# Side-chain recognition between a minibinder and a HicB-like antitoxin

The target is a bacterial HicB-like antitoxin of toxin-antitoxin system domain-containing protein.

Target sequence: MNPGFPIEVFWSDEDGVWIADAPDLPICSAHGQAPHEAVAEVELAIEAWLDAARATGRPIPKPSSRAALA

Starting binder sequence: SILERDLRIAREFAEEIRGKLSEEQYKELKSILEEGARKALEAGILLEFMIDFMRKFFEKSKTSPKQKVLAASKFLEKFEEALQ

The two are predicted to dock like this:
Amino acid sequence: MNPGFPIEVFWSDEDGVWIADAPDLPICSAHGQAPHEAVAEVELAIEAWLDAARATGRPIPKPSSRAALA
Amino acid sequence: SILERDLRIAREFAEEIRGKLSEEQYKELKSILEEGARKALEAGILLEFMIDFMRKFFEKSKTSPKQKVLAASKFLEKFEEALQ
């Protein structure tokens, strides 16, 4: 479950897929054949990122507020 | 720790050739080697994290094996950028 990390979604001409990123979490991205599929995948990636951070002692960033993203 | 061992190795080498160097050259060499040890540790820590993240994500991900390989190649690109 995503605890409030923002998600950005865009089409990648280069890869021919929809990409979803969690910009507050380094390297955390996923892709899909439709926007909603990319979002579902990146939410799984966020869960995995947080699990990996806890397992390895890596600090977890605070989710960006809506105001900071503007 | 691994960092302490690697710093010791770097310092021992710099000291071994100190007699062939000016004091300024010795300090510069020592600094370069110590920075190298810290960068190597950072890269190893980042790689370990990335592999654990990928393992956990691929366990959850509903995509095909082919799509997972594509994702892995993208993670490698981001890892290389993180090392710059």

All structures and binding effects described here are inferred by computation, not observed in experiments.

## The face of binder helix 3

The starting binder is the first template, the best design so far against which a mutant is judged. Changing D to Y at position 52 and F to Q at position 53 reduces predicted binding. In the template, D52 touches target A52, while F53 lies against target I27, A45, A48 and W49. The mutant cannot be placed reliably. Polar glutamine probably suits that nonpolar patch poorly, but the two changes cannot be separated.

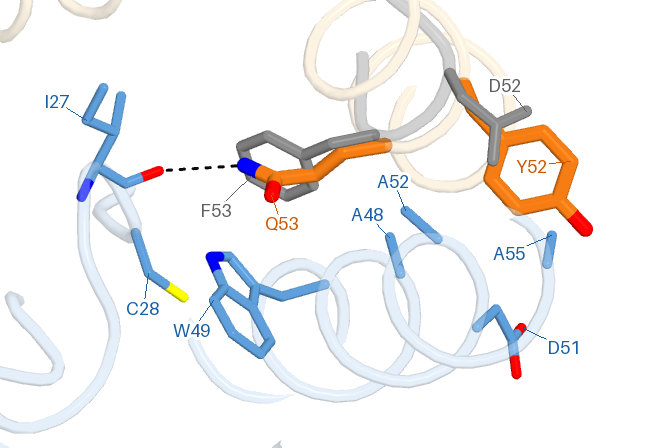
Changes at positions 52 (D to Y) and 53 (F to Q), with old side chains gray, new ones orange and target residues, including I27, W49 and A52, blue. In every panel, a dashed line is a polar contact in that particular model; a bond that most other predictions lack is treated as absent in the text.

With F to H at position 49, predicted binding is greatly reduced. Binder F49 sits among target I27, W49, A52, A53 and R58, and the mutant has no dependable bound model. Histidine keeps a ring but may be too small and polar for this site.

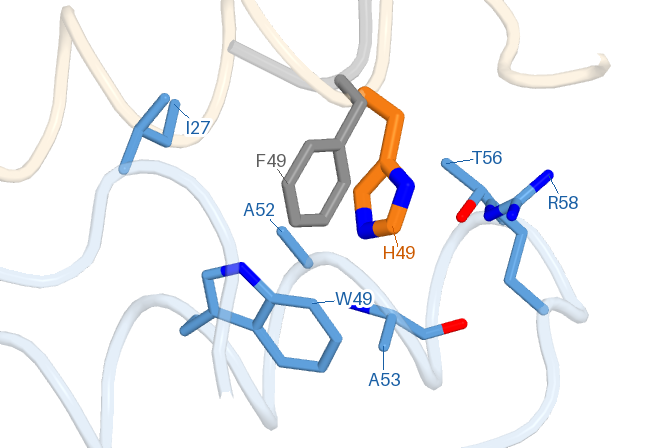
F to H at position 49, among target I27, W49, A52, A53 and R58.

## Around target I27

The change F to Y at position 75, in helix 4, improves the modelled interface. Phenylalanine only grazes target I27 and S29, whereas tyrosine packs against both and hydrogen-bonds to the S29 backbone. Its hydroxyl plausibly anchors the ring to this target strand. Binder Q67 also gains contact with target H31, and binder L70 with target D15, although binder K60 lets go of target A48 and D51. This mutant becomes the template.

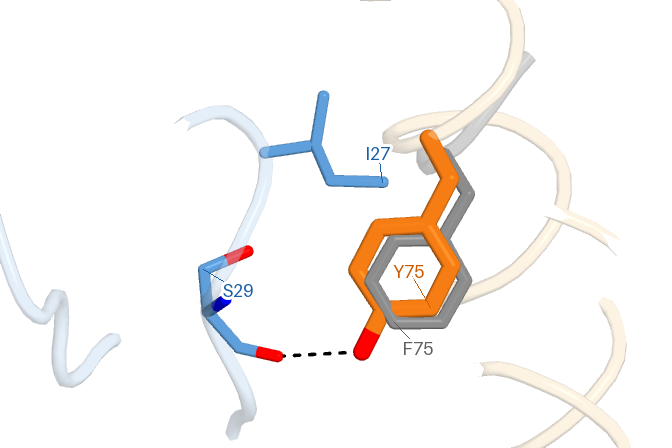
F to Y at position 75, beside target I27 and S29.

Predicted binding is improved by M to Y at position 50, in helix 3. Methionine scarcely reaches target I27, but tyrosine rests on it, perhaps because a rigid ring offers a broader surface. Binder K60 also recovers its contact with target A48 and its salt bridge to target D51. The template now carries Y50 and Y75.

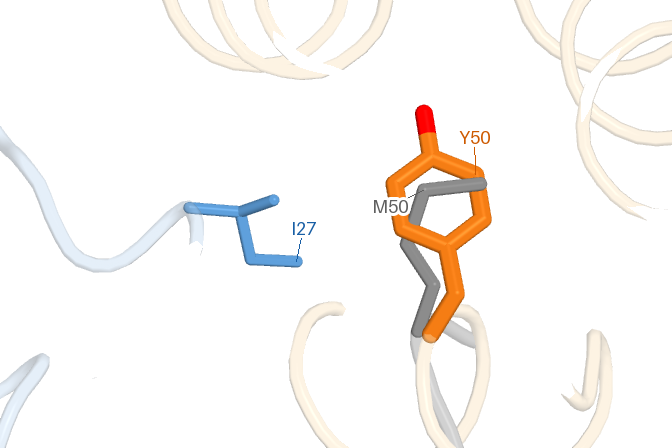
M to Y at position 50, beside target I27.

## The two ends of helix 3

When S changes to W at position 61, in the loop after helix 3, the modelled interface deteriorates sharply. Tryptophan, like serine, hydrogen-bonds to target E41, and it adds packing against target A30, E41, L44, A45 and A48. However, the binder shifts: its F49 leaves target W49 and A53, and its Y50 leaves target I27. Bulk at one end of the helix appears to unseat the other.

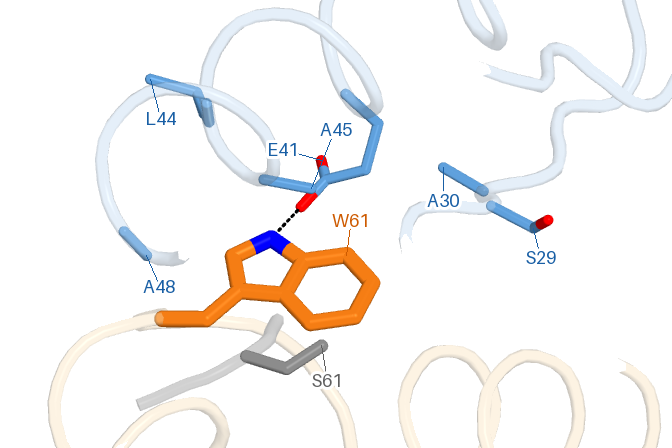
S to W at position 61 near target A30, E41, L44 and A45, with the old binder laid onto the new pose.

The mutant with F to W at position 49 has reduced predicted binding. The larger ring keeps target W49, A52 and R58 and adds I27 and T56, but loses A53. Binder L70 also parts from target D15. The fit of the ring seems to matter more than its reach.

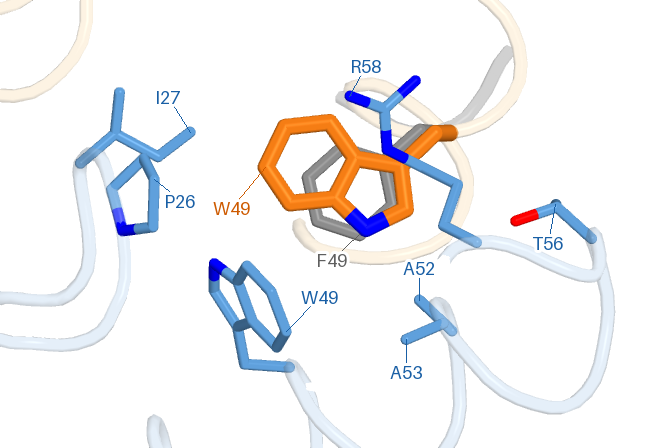
F to W at position 49, among target I27, W49, A52, T56 and R58.

Combining F to W at position 49 with K to N at position 60 reduces predicted binding severely. The template's K60 lies along target L44, E47 and A48 and forms salt bridges with E47 and D51. No trustworthy complex emerges for the mutant. Since tryptophan alone costs less, the short, neutral asparagine probably adds harm by giving up those bridges.

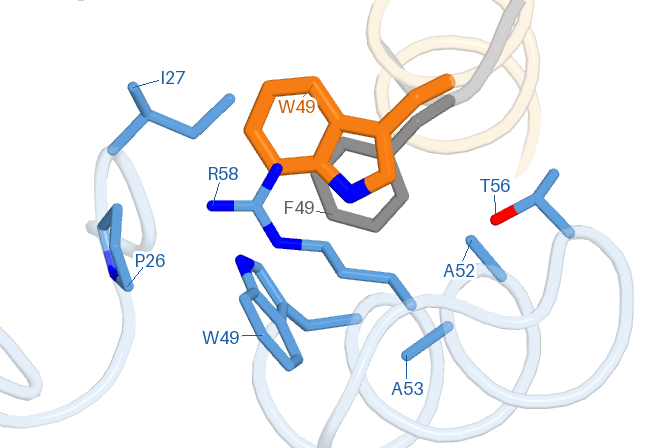
F to W at position 49 near target W49, A52 and R58, with the mutant laid onto the template's pose.

A change of K to Y at position 62, in the loop, greatly reduces predicted binding. Binder K62 hydrogen-bonds to target E41 through the backbone, and the mutant's placement is uncertain. A backbone bond does not require lysine, so the contacts leave the loss unexplained, though positive charge near E41 may matter.

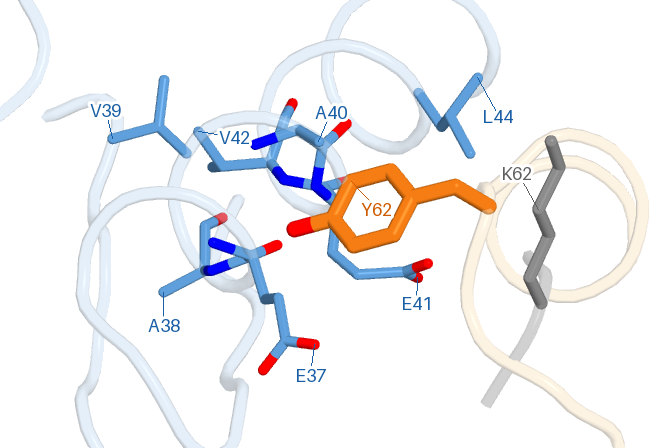
K to Y at position 62 near target E37, E41 and L44, with the mutant laid onto the template's pose.

## Around target H31

The modelled interface deteriorates with L to S at position 70, in helix 4. Leucine covers target D15, V17 and H31, while serine holds no lasting contact, presumably being too short and polar. Binder Q67 also loses a backbone hydrogen bond with target H31, and a new contact between binder F49 and target T56 does not compensate.

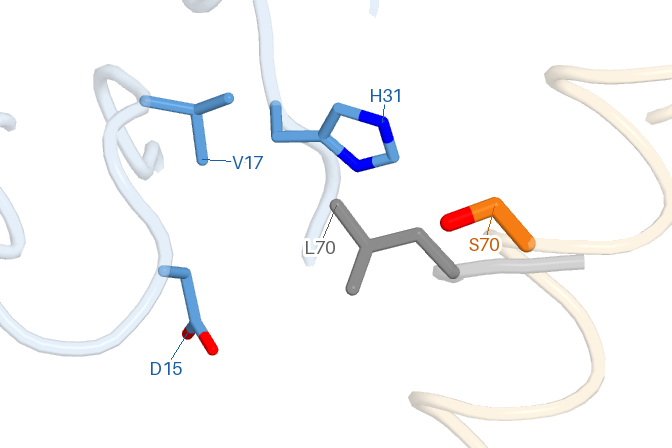
L to S at position 70, facing target D15, V17 and H31.

Changing T to Y at position 63, in the loop, greatly improves predicted binding. Threonine touches only target E41. Tyrosine keeps that contact, packs against target H31 and hydrogen-bonds to its backbone, apparently tying the binder loop to the target strand. Elsewhere, binder F49 gains target T56 and binder F57 gains target E41, while binder K60 loses its packing against target E47. Y63 joins the template.

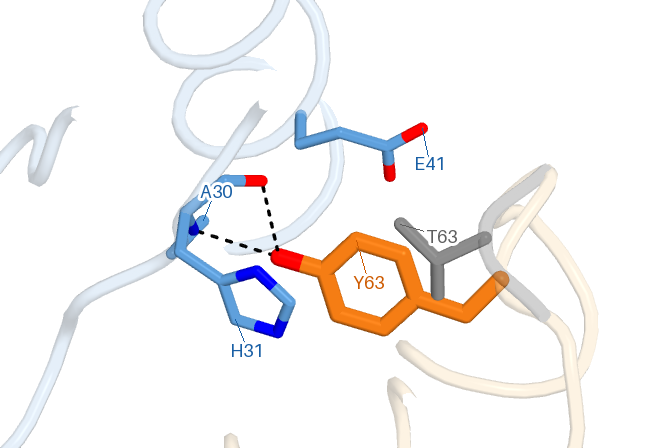
T to Y at position 63, beside target A30, H31 and E41.

## Along the target helix

Together, K to R at position 60 and F to L at position 79 improve predicted binding. Arginine preserves the salt bridges to target E47 and D51 and restores packing against E47. Position 79, in helix 4, only brushes target I27 with either residue. The contacts suggest that arginine's broad charged group helps, but neither change is tested alone. Both enter the template.

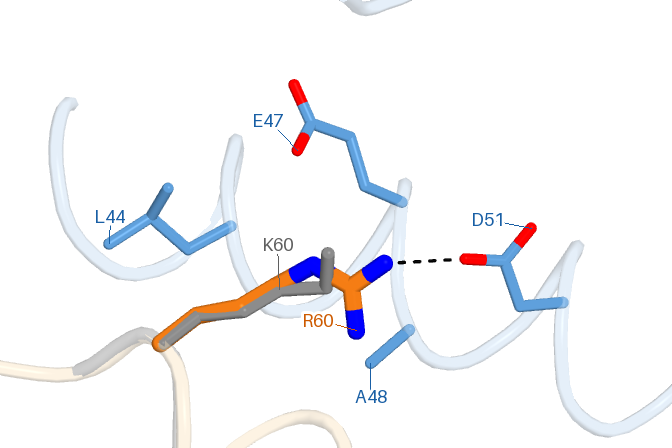
K to R at position 60, against target L44, E47, A48 and D51.

Predicted binding is reduced by F to L at position 49. Leucine retains target A52 and A53 but no longer reaches target W49, T56 or R58, suggesting that nonpolar character alone is not enough. Binder R60 also loses packing against target E47, although binder F53 and K78 pick up target C28 and S29, respectively.

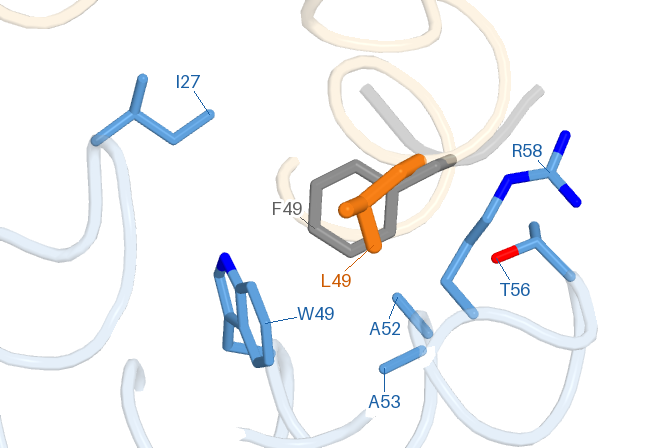
F to L at position 49, among target W49, A52, A53, T56 and R58.

Made on the current template, K to Y at position 62 causes the modelled interface to deteriorate markedly. The backbone hydrogen bond to target E41 disappears, and tyrosine hardly meets that residue. The side chain may therefore influence how the loop presents its backbone.

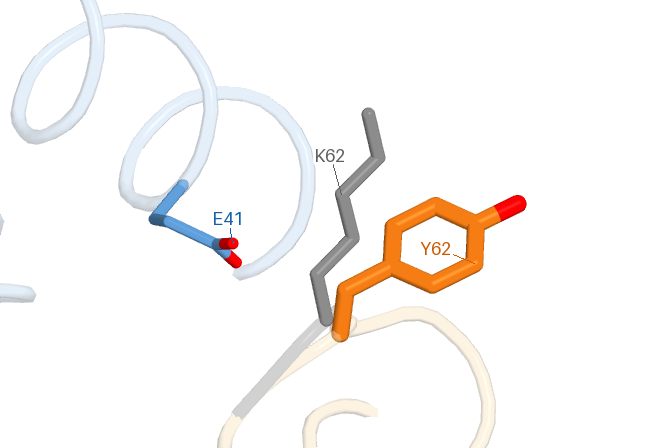
K to Y at position 62, beside target E41.

## The rim and the charged contacts

With L to P at position 46, in the loop before helix 3, predicted binding is essentially unchanged. A glancing contact with target T56 gives way to packing against target R58. This exchange at the rim seems to count for little, and the template keeps leucine.

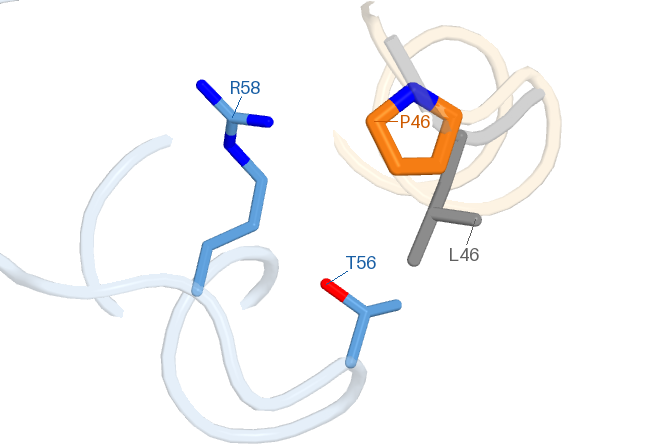
L to P at position 46, near target T56 and R58.

The change K to T at position 78, in helix 4, leaves predicted binding about the same. Threonine still touches target I27 but lacks lysine's salt bridge to target D21, which thus appears dispensable. The template retains lysine.

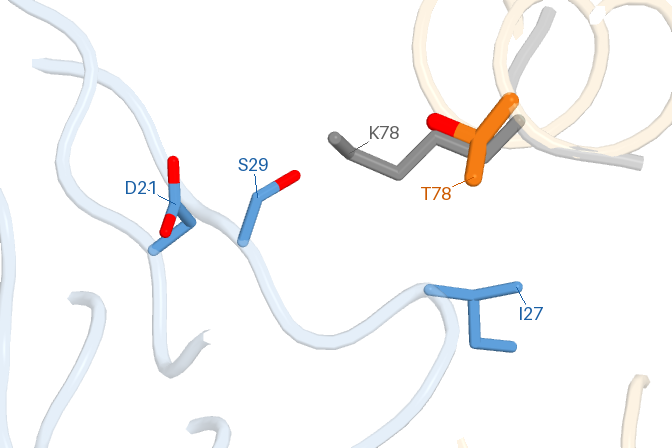
K to T at position 78, near target D21, I27 and S29.

For R to E at position 60, predicted binding is greatly reduced. Arginine pairs with target E47 and D51, whereas the mutant yields no reliable bound arrangement. Glutamate would remove both bridges and bring a negative charge to an acidic patch, making repulsion a likely factor.

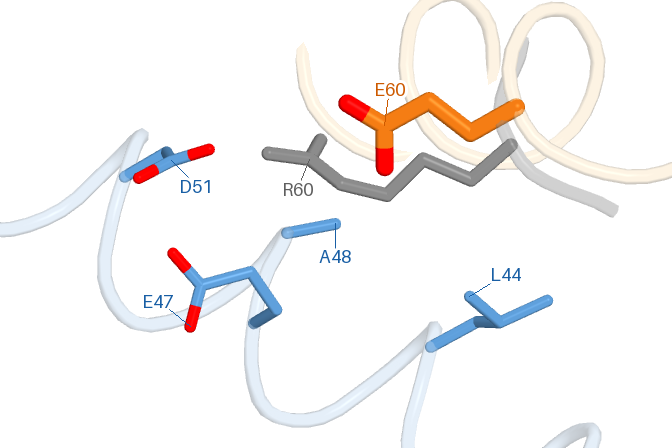
R to E at position 60, with target L44, E47, A48 and D51.

Pairing I to W at position 45 with K to W at position 78 makes the modelled interface deteriorate strongly. In the loop, binder I45 merely skims target R58, while W45 packs against target P26 and R58. Binder W78 also settles on P26, abandoning target D21 and I27, and binder L70 loses target V17. Since threonine is tolerated at position 78, bulk is a likelier cause than the lost salt bridge, though neither tryptophan can be singled out.

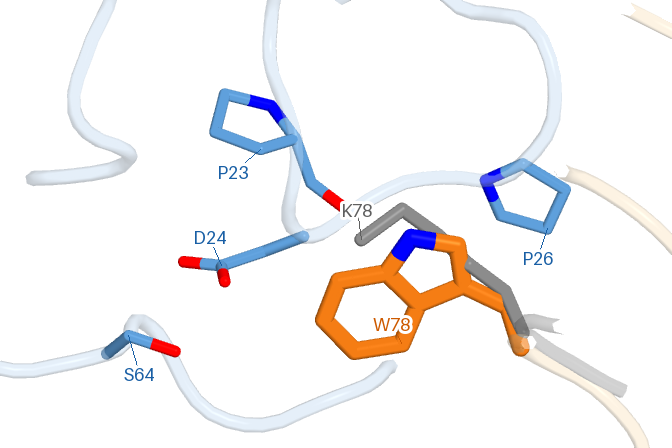
K to W at position 78 near target P23, D24 and P26, with the old binder laid onto the new pose.

The mutant with R to I at position 60 and K to R at position 62 shows a large reduction in predicted binding. It has no credible bound model, so the fate of the backbone bond to target E41 is unknown. Isoleucine cannot form salt bridges with target E47 and D51, a plausible cause, but the change at position 62 may contribute.

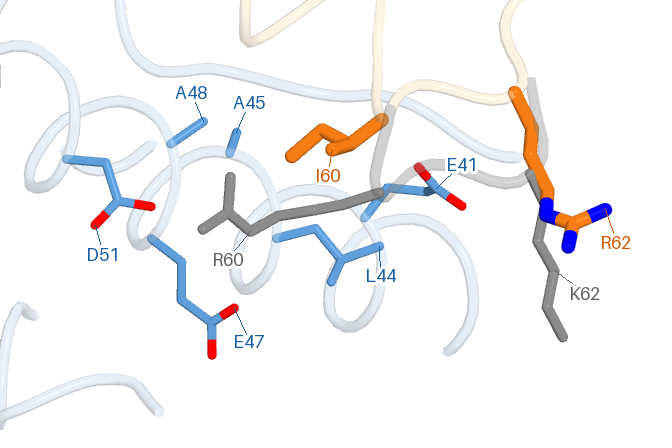
R to I at position 60 and K to R at position 62, near target E41, E47 and D51.

## What the target asks of a binder

The best design carries Y50, R60, Y63, Y75 and L79. Its interface is modelled with confidence, and predicted binding is greatly improved over the start.

Final binder sequence: SILERDLRIAREFAEEIRGKLSEEQYKELKSILEEGARKALEAGILLEFYIDFMRKFFERSKYSPKQKVLAASKYLEKLEEALQ

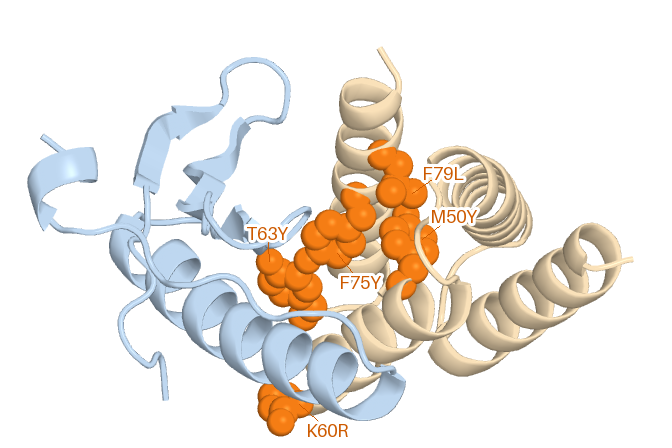
The final complex, with the target pale blue, the binder pale orange and side chains that differ from the start as orange spheres.

The predictions favor an aromatic face on binder helix 3, with F49, Y50, F53 and F57 covering the target helix and target I27. At position 49, phenylalanine is preferred to histidine, leucine and tryptophan. They also favor tyrosines at positions 63 and 75, which combine packing with hydrogen bonds to the backbone of target H31 and S29. Position 60 is best served by a long, positive side chain facing target E47 and D51, and position 70 by a nonpolar one such as leucine.

The models argue against neutral or acidic residues at binder position 60, tryptophan in place of S61, tyrosine in place of K62, and paired tryptophans at positions 45 and 78. The rim tolerates proline at position 46 or threonine at position 78, with no predicted gain.